The target is a hemerythrin domain-containing protein from Betaproteobacteria.

Target sequence: MKRCPELQDLSREHHTALALVVRLKRAAASGDEAQVEAACRRTCEVFAGELLPHFHVEERDLLPALEAAGASAVVARTLLEHRALQRLVRELELPDPDVLLRFAELMSAHVRFEERELFEVAEDLLGREALARLLGHPGH

Starting nanobody, numbered sequentially rather than by an antibody scheme: QLQLVESGGGLVQAGGSLRLSCTASGSAGNMGWFRQGPGKEREFVAVILGSDGSTYYVDSVKGRFTISRDNAKNTLYLQMNSLKSEDTAVYYCAAIDASDKDQFYWGKGTRVTVSS

Modelled complex:
């Protein structure tokens, strides 16, 4: 049932991202420029404060270990999607409902991929003890 | 700046085949395909690694689609066989720069329509 505690931390961050995605899709469909502008600002804030650090933990700590364990193809998908999302956030500095929707859609799909495949591969190939060492913070 | 130009989209009957191409203006690292169908989320389709040519496909296209690349021509391919109506989408080439892994590029897309 349960992932190791460090992957659970990443999964909790995914729940925050999915809640944001719901709000972004609503704003993009609203036809209301003020709602779109507010959602774009919120996305840039959440991305910089929460999602980009999440990507950095994965890219610094998790993905190299997976690549060394032979999972280079799933690592390549992860990196490609991370860069696409980062590019879309830069574009959102100019409010645009189509870009906002594209970010929301890709972010949702990316979260599903990480939960359903990346984290499963990580537990299967690396094991809980190695993951705790790779992703642990001082004091747990 | 890397530029990506797709070609090969078109109208095809279900069960048919198409081959998409994407020419990059320079060296790319990892390259891949995304697609966006009508009213659907943009989704990842496949990636091929620049380092060793390893490939990864989403389940919905495994066994039907083949990604490949010709590094001498800076060209990425997607061979699509046994096409289904749900494969109808705009297909986007994507690449990470060979020399700057933070740089990501999309192509403009090529439209594939699969008629039933």
């Amino acid at each position: 049932m349960k992932r190791c505690p460090e992957l659970q931390d990443l999964s909790r961050e995914h729940h925050t991202a999915l809640a944001l995605v719901v709000r972004l899709k609503r704003a993009a469909a609203s036809g209301d420029e003020a709602q779109v502008e507010a959602a774009c600002r919120r996305t840039c804030e959440v991305f910089a404060g929460e999602l980009l650090p999440h990507f950095h933990v994965e890219e610094r700590d998790l993905l190299p270990a997976l690549e060394a364990a032979g999972a280079s193809a799933v690592v390549a998908r992860t990196l490609l999607e991370h860069r696409a999302l980062q590019r879309l956030v830069r574009e959102l500095e100019l409010p645009d409902p189509d870009v906002l929707l594209r970010f929301a859609e890709l972010m949702s799909a990316h979260v599903r991929f990480e939960e359903r495949e990346l984290f499963e591969v990580a537990e299967d190939l690396l094991g809980r003890e190695a993951l705790a060492r790779l992703l642990g913070h001082p004091g747990h | 700046q890397l530029q990506l130009v797709e070609s090969g989209g078109g109208l095809v009957q279900a069960g048919g085949s198409l081959r998409l191409s994407c020419t990059a203006s320079g060296s790319a690292g990892n390259m891949g395909w995304f697609r966006q169908g009508p009213g659907k989320e943009r989704e990842f389709v496949a990636v091929i690694l620049g380092s060793d040519g390893s490939t990864y496909y989403v389940d919905s296209v495994k066994g039907r689609f083949t990604i490949s690349r010709d590094n001498a021509k800076n060209t990425l391919y997607l061979q699509m066989n046994s096409l289904k109506s749900e494969d109808t989408a705009v297909y986007y080439c994507a690449a990470i720069d060979a020399s700057d892994k933070d740089q990501f590029y999309w192509g403009k897309g090529t439209r594939v329509t699969v008629s039933s």

All structures and binding outcomes here are computed predictions, not measurements.

Q: Before I put the binder mutation V47L on the order sheet, does it hurt binding to the target?

A: No, it is predicted to be essentially neutral. Just ahead of the binder's CDR2 loop, V47 rests against A76, R77 and L80 on a target helix. Leucine is also hydrophobic and keeps the first two contacts, but it loses L80 and reaches nothing new. The starting design remains the current lead.

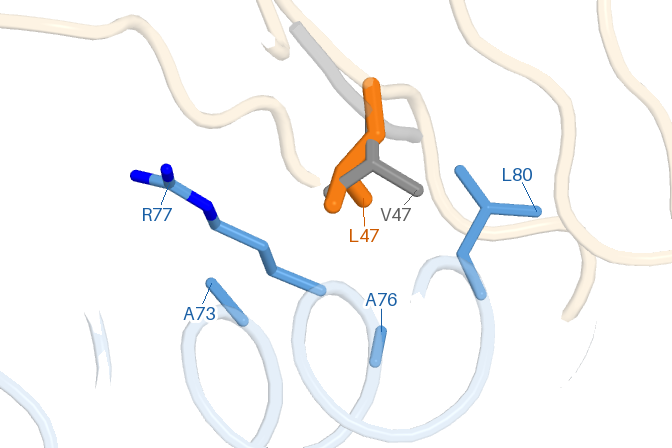
V47L beside target A76, R77 and L80, with the old side chain in gray, the new one in orange and target residues in blue. Here and below, any dashes link polar atoms that lie close in one sampled model; the description keeps to bonds found in a majority of the models.

Q: Will the target be bound less tightly after D102E?

A: No, more tightly, according to the prediction. In the binder's CDR3, D102 forms a salt bridge with target R83. Glutamate keeps that bridge and, being one carbon longer, adds a hydrogen bond to target Q86. The extra reach may help here, even though it brings the side chain near the like-charged target E59. D102E is carried forward.

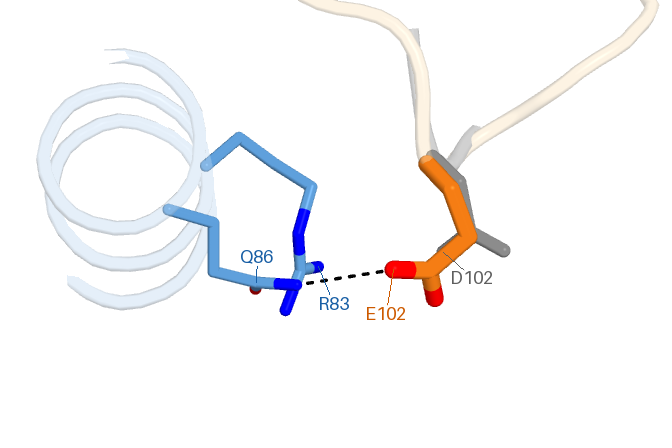
D102E with target R83 and Q86.

Q: Would the F104L candidate outcompete the current lead for the target?

A: No, it is predicted to lose by a wide margin. The binder's F104, late in CDR3, lies against target L80, R83, A84 and R87 and makes a backbone hydrogen bond to R87. With leucine, the complex cannot be modelled reliably, so there are no new contacts to compare. This particular lead may depend on the broad surface of the ring, and F104 stays.

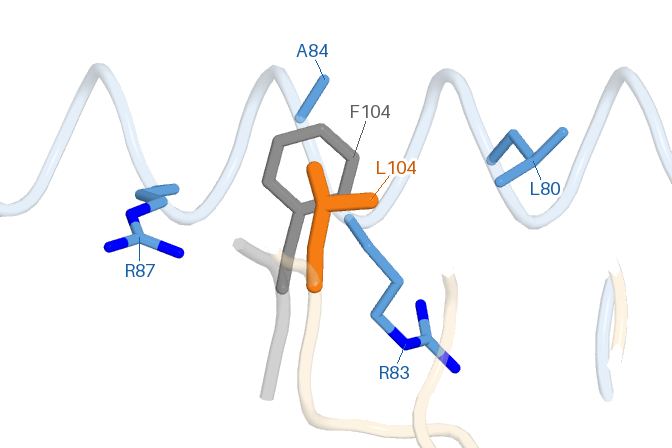
F104L with target L80, R83, A84 and R87.

Q: Does V47F make the binder–target association less stable?

A: Yes, the predicted association becomes much less stable. Valine fits against target A76, R77 and L80, whereas the phenylalanine candidate yields no dependable binding arrangement. Since leucine is tolerated, a reasonable inference is that a rigid ring needs more room than this stretch of helix allows. V47 is retained.

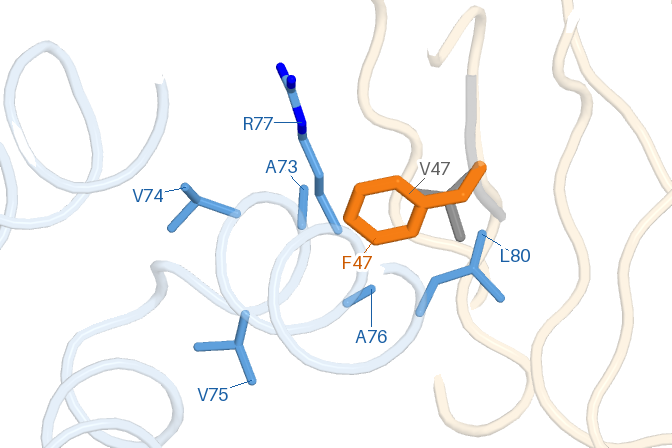
V47F laid onto the current lead's pose, near target A73, A76, R77 and L80.

Q: Does K101M make this nanobody a better binder?

A: No, the prediction is for a far worse one. Lysine and methionine at this CDR3 position both only graze target R83. Elsewhere, binder Y56 loses its hydrogen bond to target R77, but new contacts also appear, including a hydrogen bond from binder Q36 to target E105 and a salt bridge from binder E41 to target K25. These mixed shifts do not explain so large a drop. K101 stays.

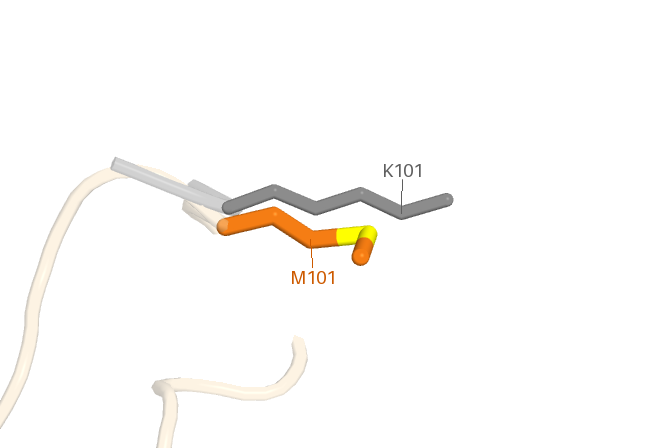
K101M, with no target residue close enough to be drawn.

Q: Can L49V be regarded as beneficial for engagement of the target?

A: Yes, it is predicted to be beneficial. In CDR2, L49 contacts target S72 and A76, while the shorter valine touches only S72. Nearby, binder D52 and S54 each gain a hydrogen bond to that serine. A smaller side chain may let the loop settle where its polar groups can reach the target. L49V joins D102E in the current lead.

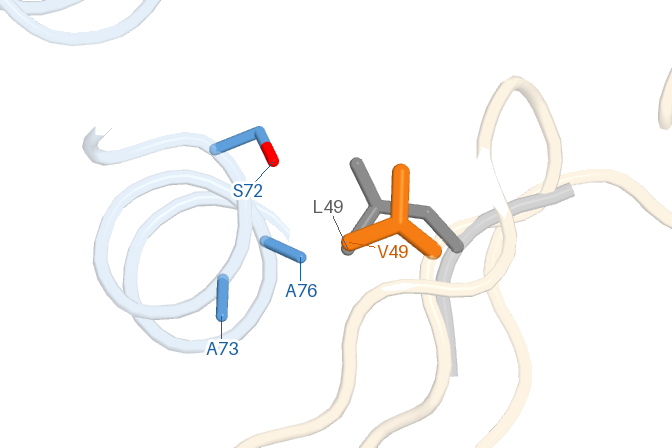
L49V with target S72, A73 and A76.

Q: Before I order a candidate with E102D, does that reversal hurt binding?

A: No, the computed effect is essentially neutral. Glutamate makes a salt bridge with target R83 and a hydrogen bond to target Q86, while aspartate now only brushes R83. Losing both at no clear cost suggests that the earlier advantage of glutamate depends on the rest of the binder, which now carries V49. The current lead keeps E102.

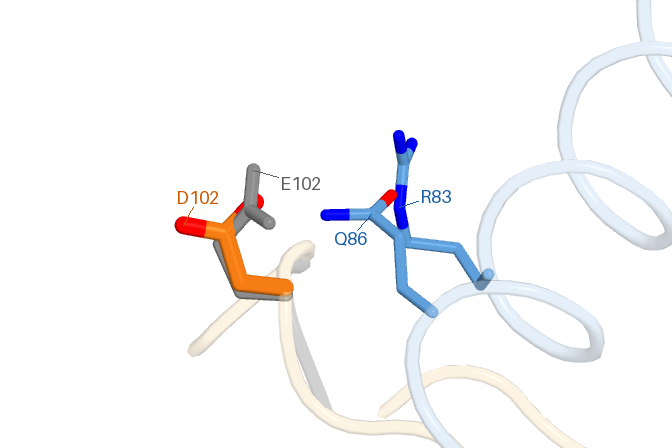
E102D with target R83 and Q86.

Q: Will the target be held less tightly after F104W?

A: Yes, far less tightly in the prediction. Phenylalanine sits among target L80, R83, A84 and R87, and the tryptophan candidate cannot be placed on the target with confidence. Its larger double ring may be a poor fit for that patch, so being aromatic is apparently not enough. The mutation is dropped.

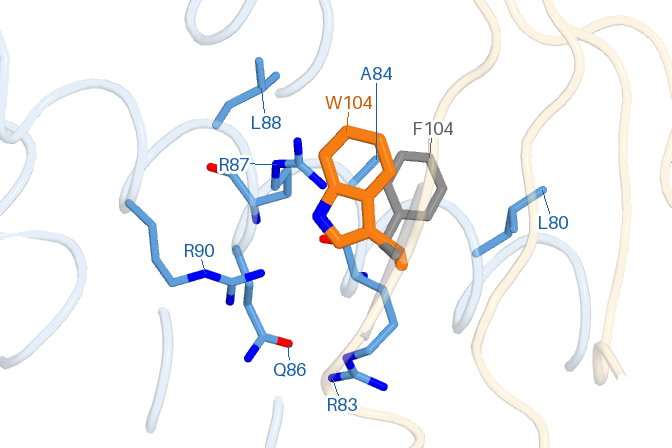
F104W laid onto the current lead's pose, near target L80, R83, A84 and R87.

Q: Would the F104Y candidate beat the current lead in a competition for the target?

A: No, it is expected to lose heavily. Tyrosine keeps the same contacts with target L80, R83, A84 and R87, including the backbone hydrogen bond, while binder W106 shifts from target A84 to L88. The added hydroxyl may be costly to bury or may nudge its neighbors, but the contacts alone do not account for the size of the loss. F104 is kept.

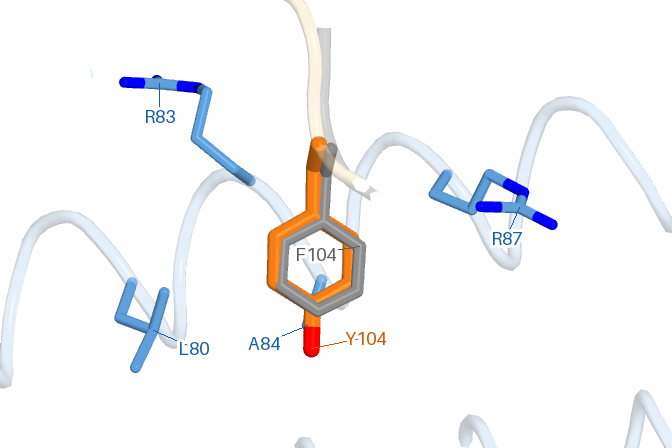
F104Y with target L80, R83, A84 and R87.

Q: Do V49S and D52S together make the association less stable?

A: No, the modelled association becomes more stable. Binder V49 contacts target S72, and binder D52 hydrogen-bonds to it. Their replacements make only glancing contact, S49 with target A76 and S52 with target E67 and S72. Meanwhile, binder S54 trades its hydrogen bond to S72 for packing, and binder Y56 gains contact with target F113.

Less bulk, or less negative charge near E67, may help the loop seat itself, but neither mutation can be credited alone. Both enter the current lead.

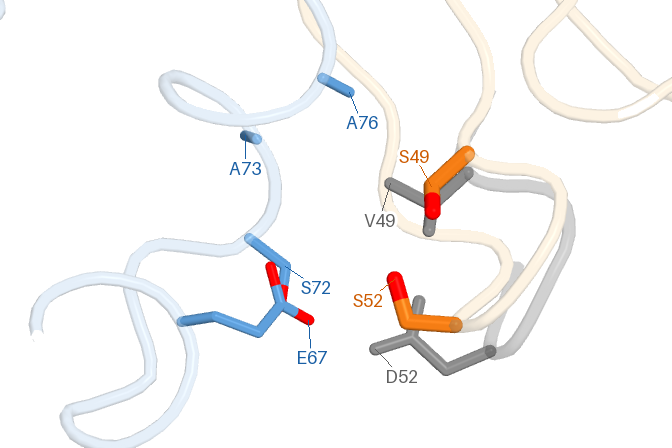
V49S and D52S with target E67, S72, A73 and A76.

Q: Does F104L, made in this new lead, give a better binder?

A: No, it is predicted to be no different. Leucine keeps the contacts with target L80, R83 and A84 and the backbone hydrogen bond to R87. It loses the packing against R87, and binder W106 loses A84. Elsewhere, binder N30 meets target A76, and binder S51 and S52 hydrogen-bond to target E67 and S72, respectively. The revised CDR2 may be cushioning a mutation that is very costly in the earlier background. With no gain, F104 stays.

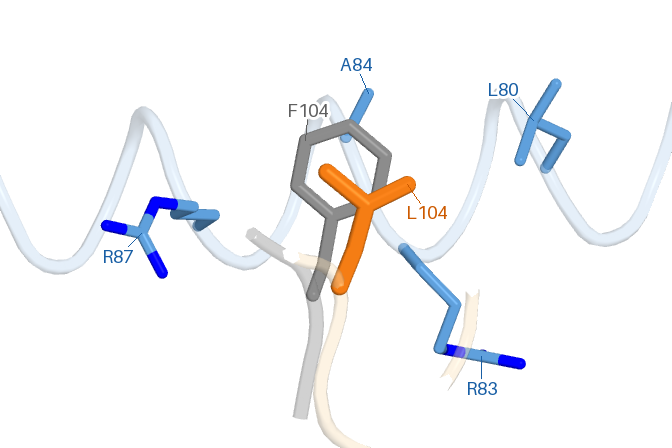
F104L in the lead carrying S49 and S52, with target L80, R83, A84 and R87.

Q: Can S54V be counted as beneficial for engaging the target?

A: No, it is predicted to be inconsequential. In CDR2, S54 rests on target S72, and valine extends that contact to A73. The small added hydrophobic contact seems to be worth no more than the serine it replaces. The current lead is unchanged.

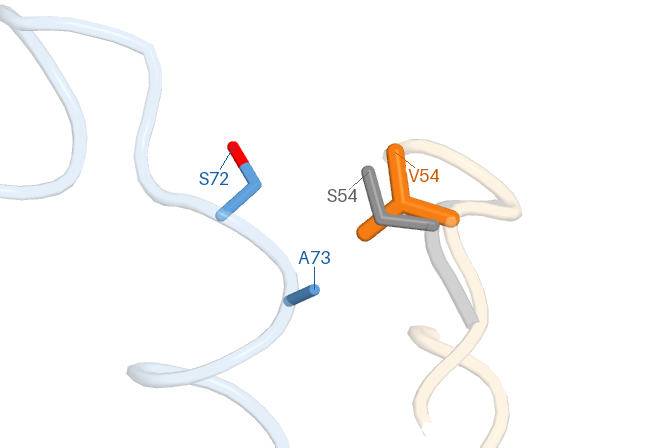
S54V with target S72 and A73.

Q: Before N30L goes on the order sheet, does it hurt binding?

A: No, predicted binding is about the same. In CDR1, N30 only skims target A76, L79 and L80, whereas leucine packs against all three. Binder E102 also regains a salt bridge with target R83 that the current lead lacks. Leucine suits this nonpolar patch chemically, and the contacts do not explain why it brings no benefit. N30 stays.

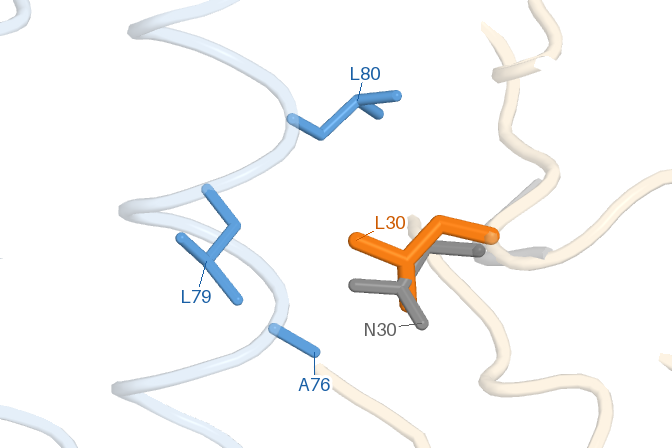
N30L with target A76, L79 and L80.

Q: Will the target be bound less tightly after V47F and I96Y together?

A: Yes, predicted binding is far weaker. Binder V47 contacts target A76, R77 and L80, while I96 in CDR3 contacts target L80 and R83. With aromatic rings at both positions, no trustworthy complex emerges. Crowding around L80 is plausible, but V47F is already very damaging alone in an earlier lead, so the effect of I96Y is unknown. Neither is carried forward.

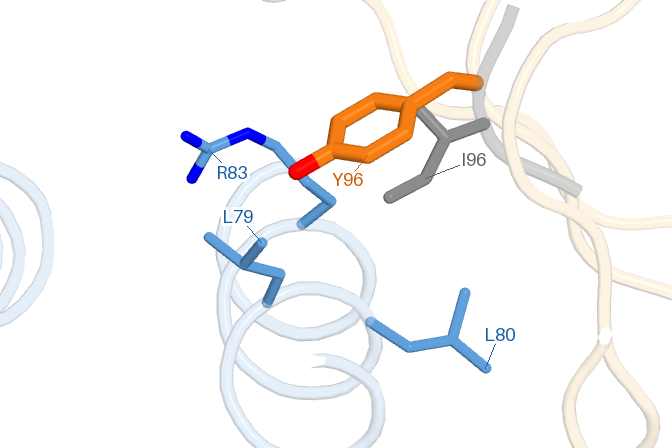
I96Y, one of the paired mutations, with target L79, L80 and R83.

Q: Would the S52L candidate outcompete the current lead?

A: Plausibly not; they are predicted to be evenly matched. Serine and leucine both make only marginal contact with target E67 and S72. This polar edge of the site appears to offer a hydrophobic side chain little to rest against. S52 is retained.

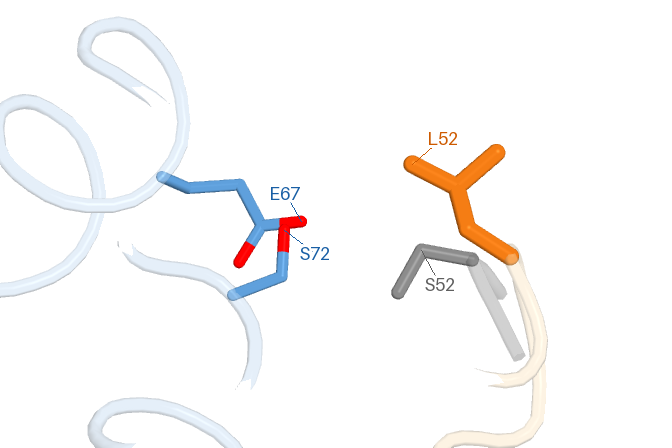
S52L with target E67 and S72.

Q: Does S52M destabilize the association with the target?

A: No, computed stability is about the same. Serine lightly touches target E67 and S72, and methionine finds no consistent contact at all. Together with S52L, this suggests that these uncharged side chains contribute little at binder position 52. The current lead stands.

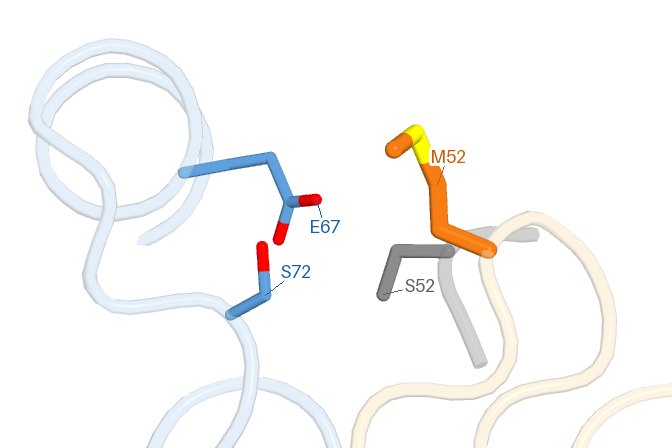
S52M with target E67 and S72.

Q: Does K101S make the nanobody a better binder?

A: No, it is predicted to bind about as well. Serine, like lysine, has only a faint contact with target R83. The positive charge therefore seems dispensable in this lead, and the earlier K101M penalty may reflect methionine itself or the different background. K101 is kept.

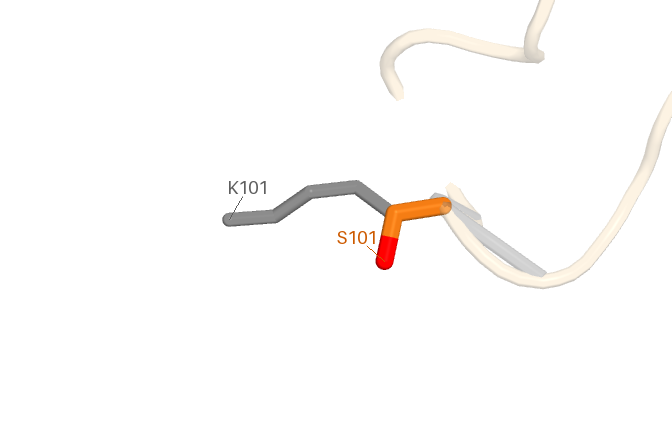
K101S, with no target residue near enough to be drawn.

The best design overall is the V49S and D52S candidate. It differs from the starting nanobody by L49S, D52S and D102E, and is predicted to bind far better.

Its sequence: QLQLVESGGGLVQAGGSLRLSCTASGSAGNMGWFRQGPGKEREFVAVISGSSGSTYYVDSVKGRFTISRDNAKNTLYLQMNSLKSEDTAVYYCAAIDASDKEQFYWGKGTRVTVSS

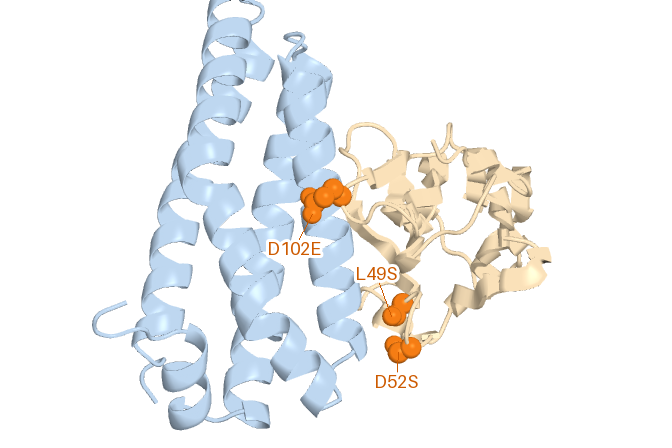
The whole final complex, with the target in pale blue, the binder in pale orange and the side chains that differ from the start as orange spheres.

The predictions favor a binder that covers the target's helical surface around L80 with closely fitting hydrophobic side chains. Binder F34, F44, V47, I96 and F104 all meet L80, and W106 covers target A84. Binder Y56 extends the interface across target A73, V74 and F113 and hydrogen-bonds to target R77 and E117, while binder E41 pairs with target R102. Of these binder positions, only 47 and 104 are varied alone, so the importance of the others is inferred from their contacts.

The favored choices are a modest aliphatic residue at binder position 47 and phenylalanine at 104, where leucine is tolerated only with the revised CDR2. In that loop, the predictions favor a small residue at 49 combined with an uncharged one at 52. Glutamate at 102 reaches target Q86, though its advantage over aspartate depends on the background.

The predictions argue against phenylalanine at 47, tyrosine or tryptophan at 104, and methionine at 101. Extra hydrophobic bulk at 30, 52 or 54 brings no predicted gain, even where it adds contacts.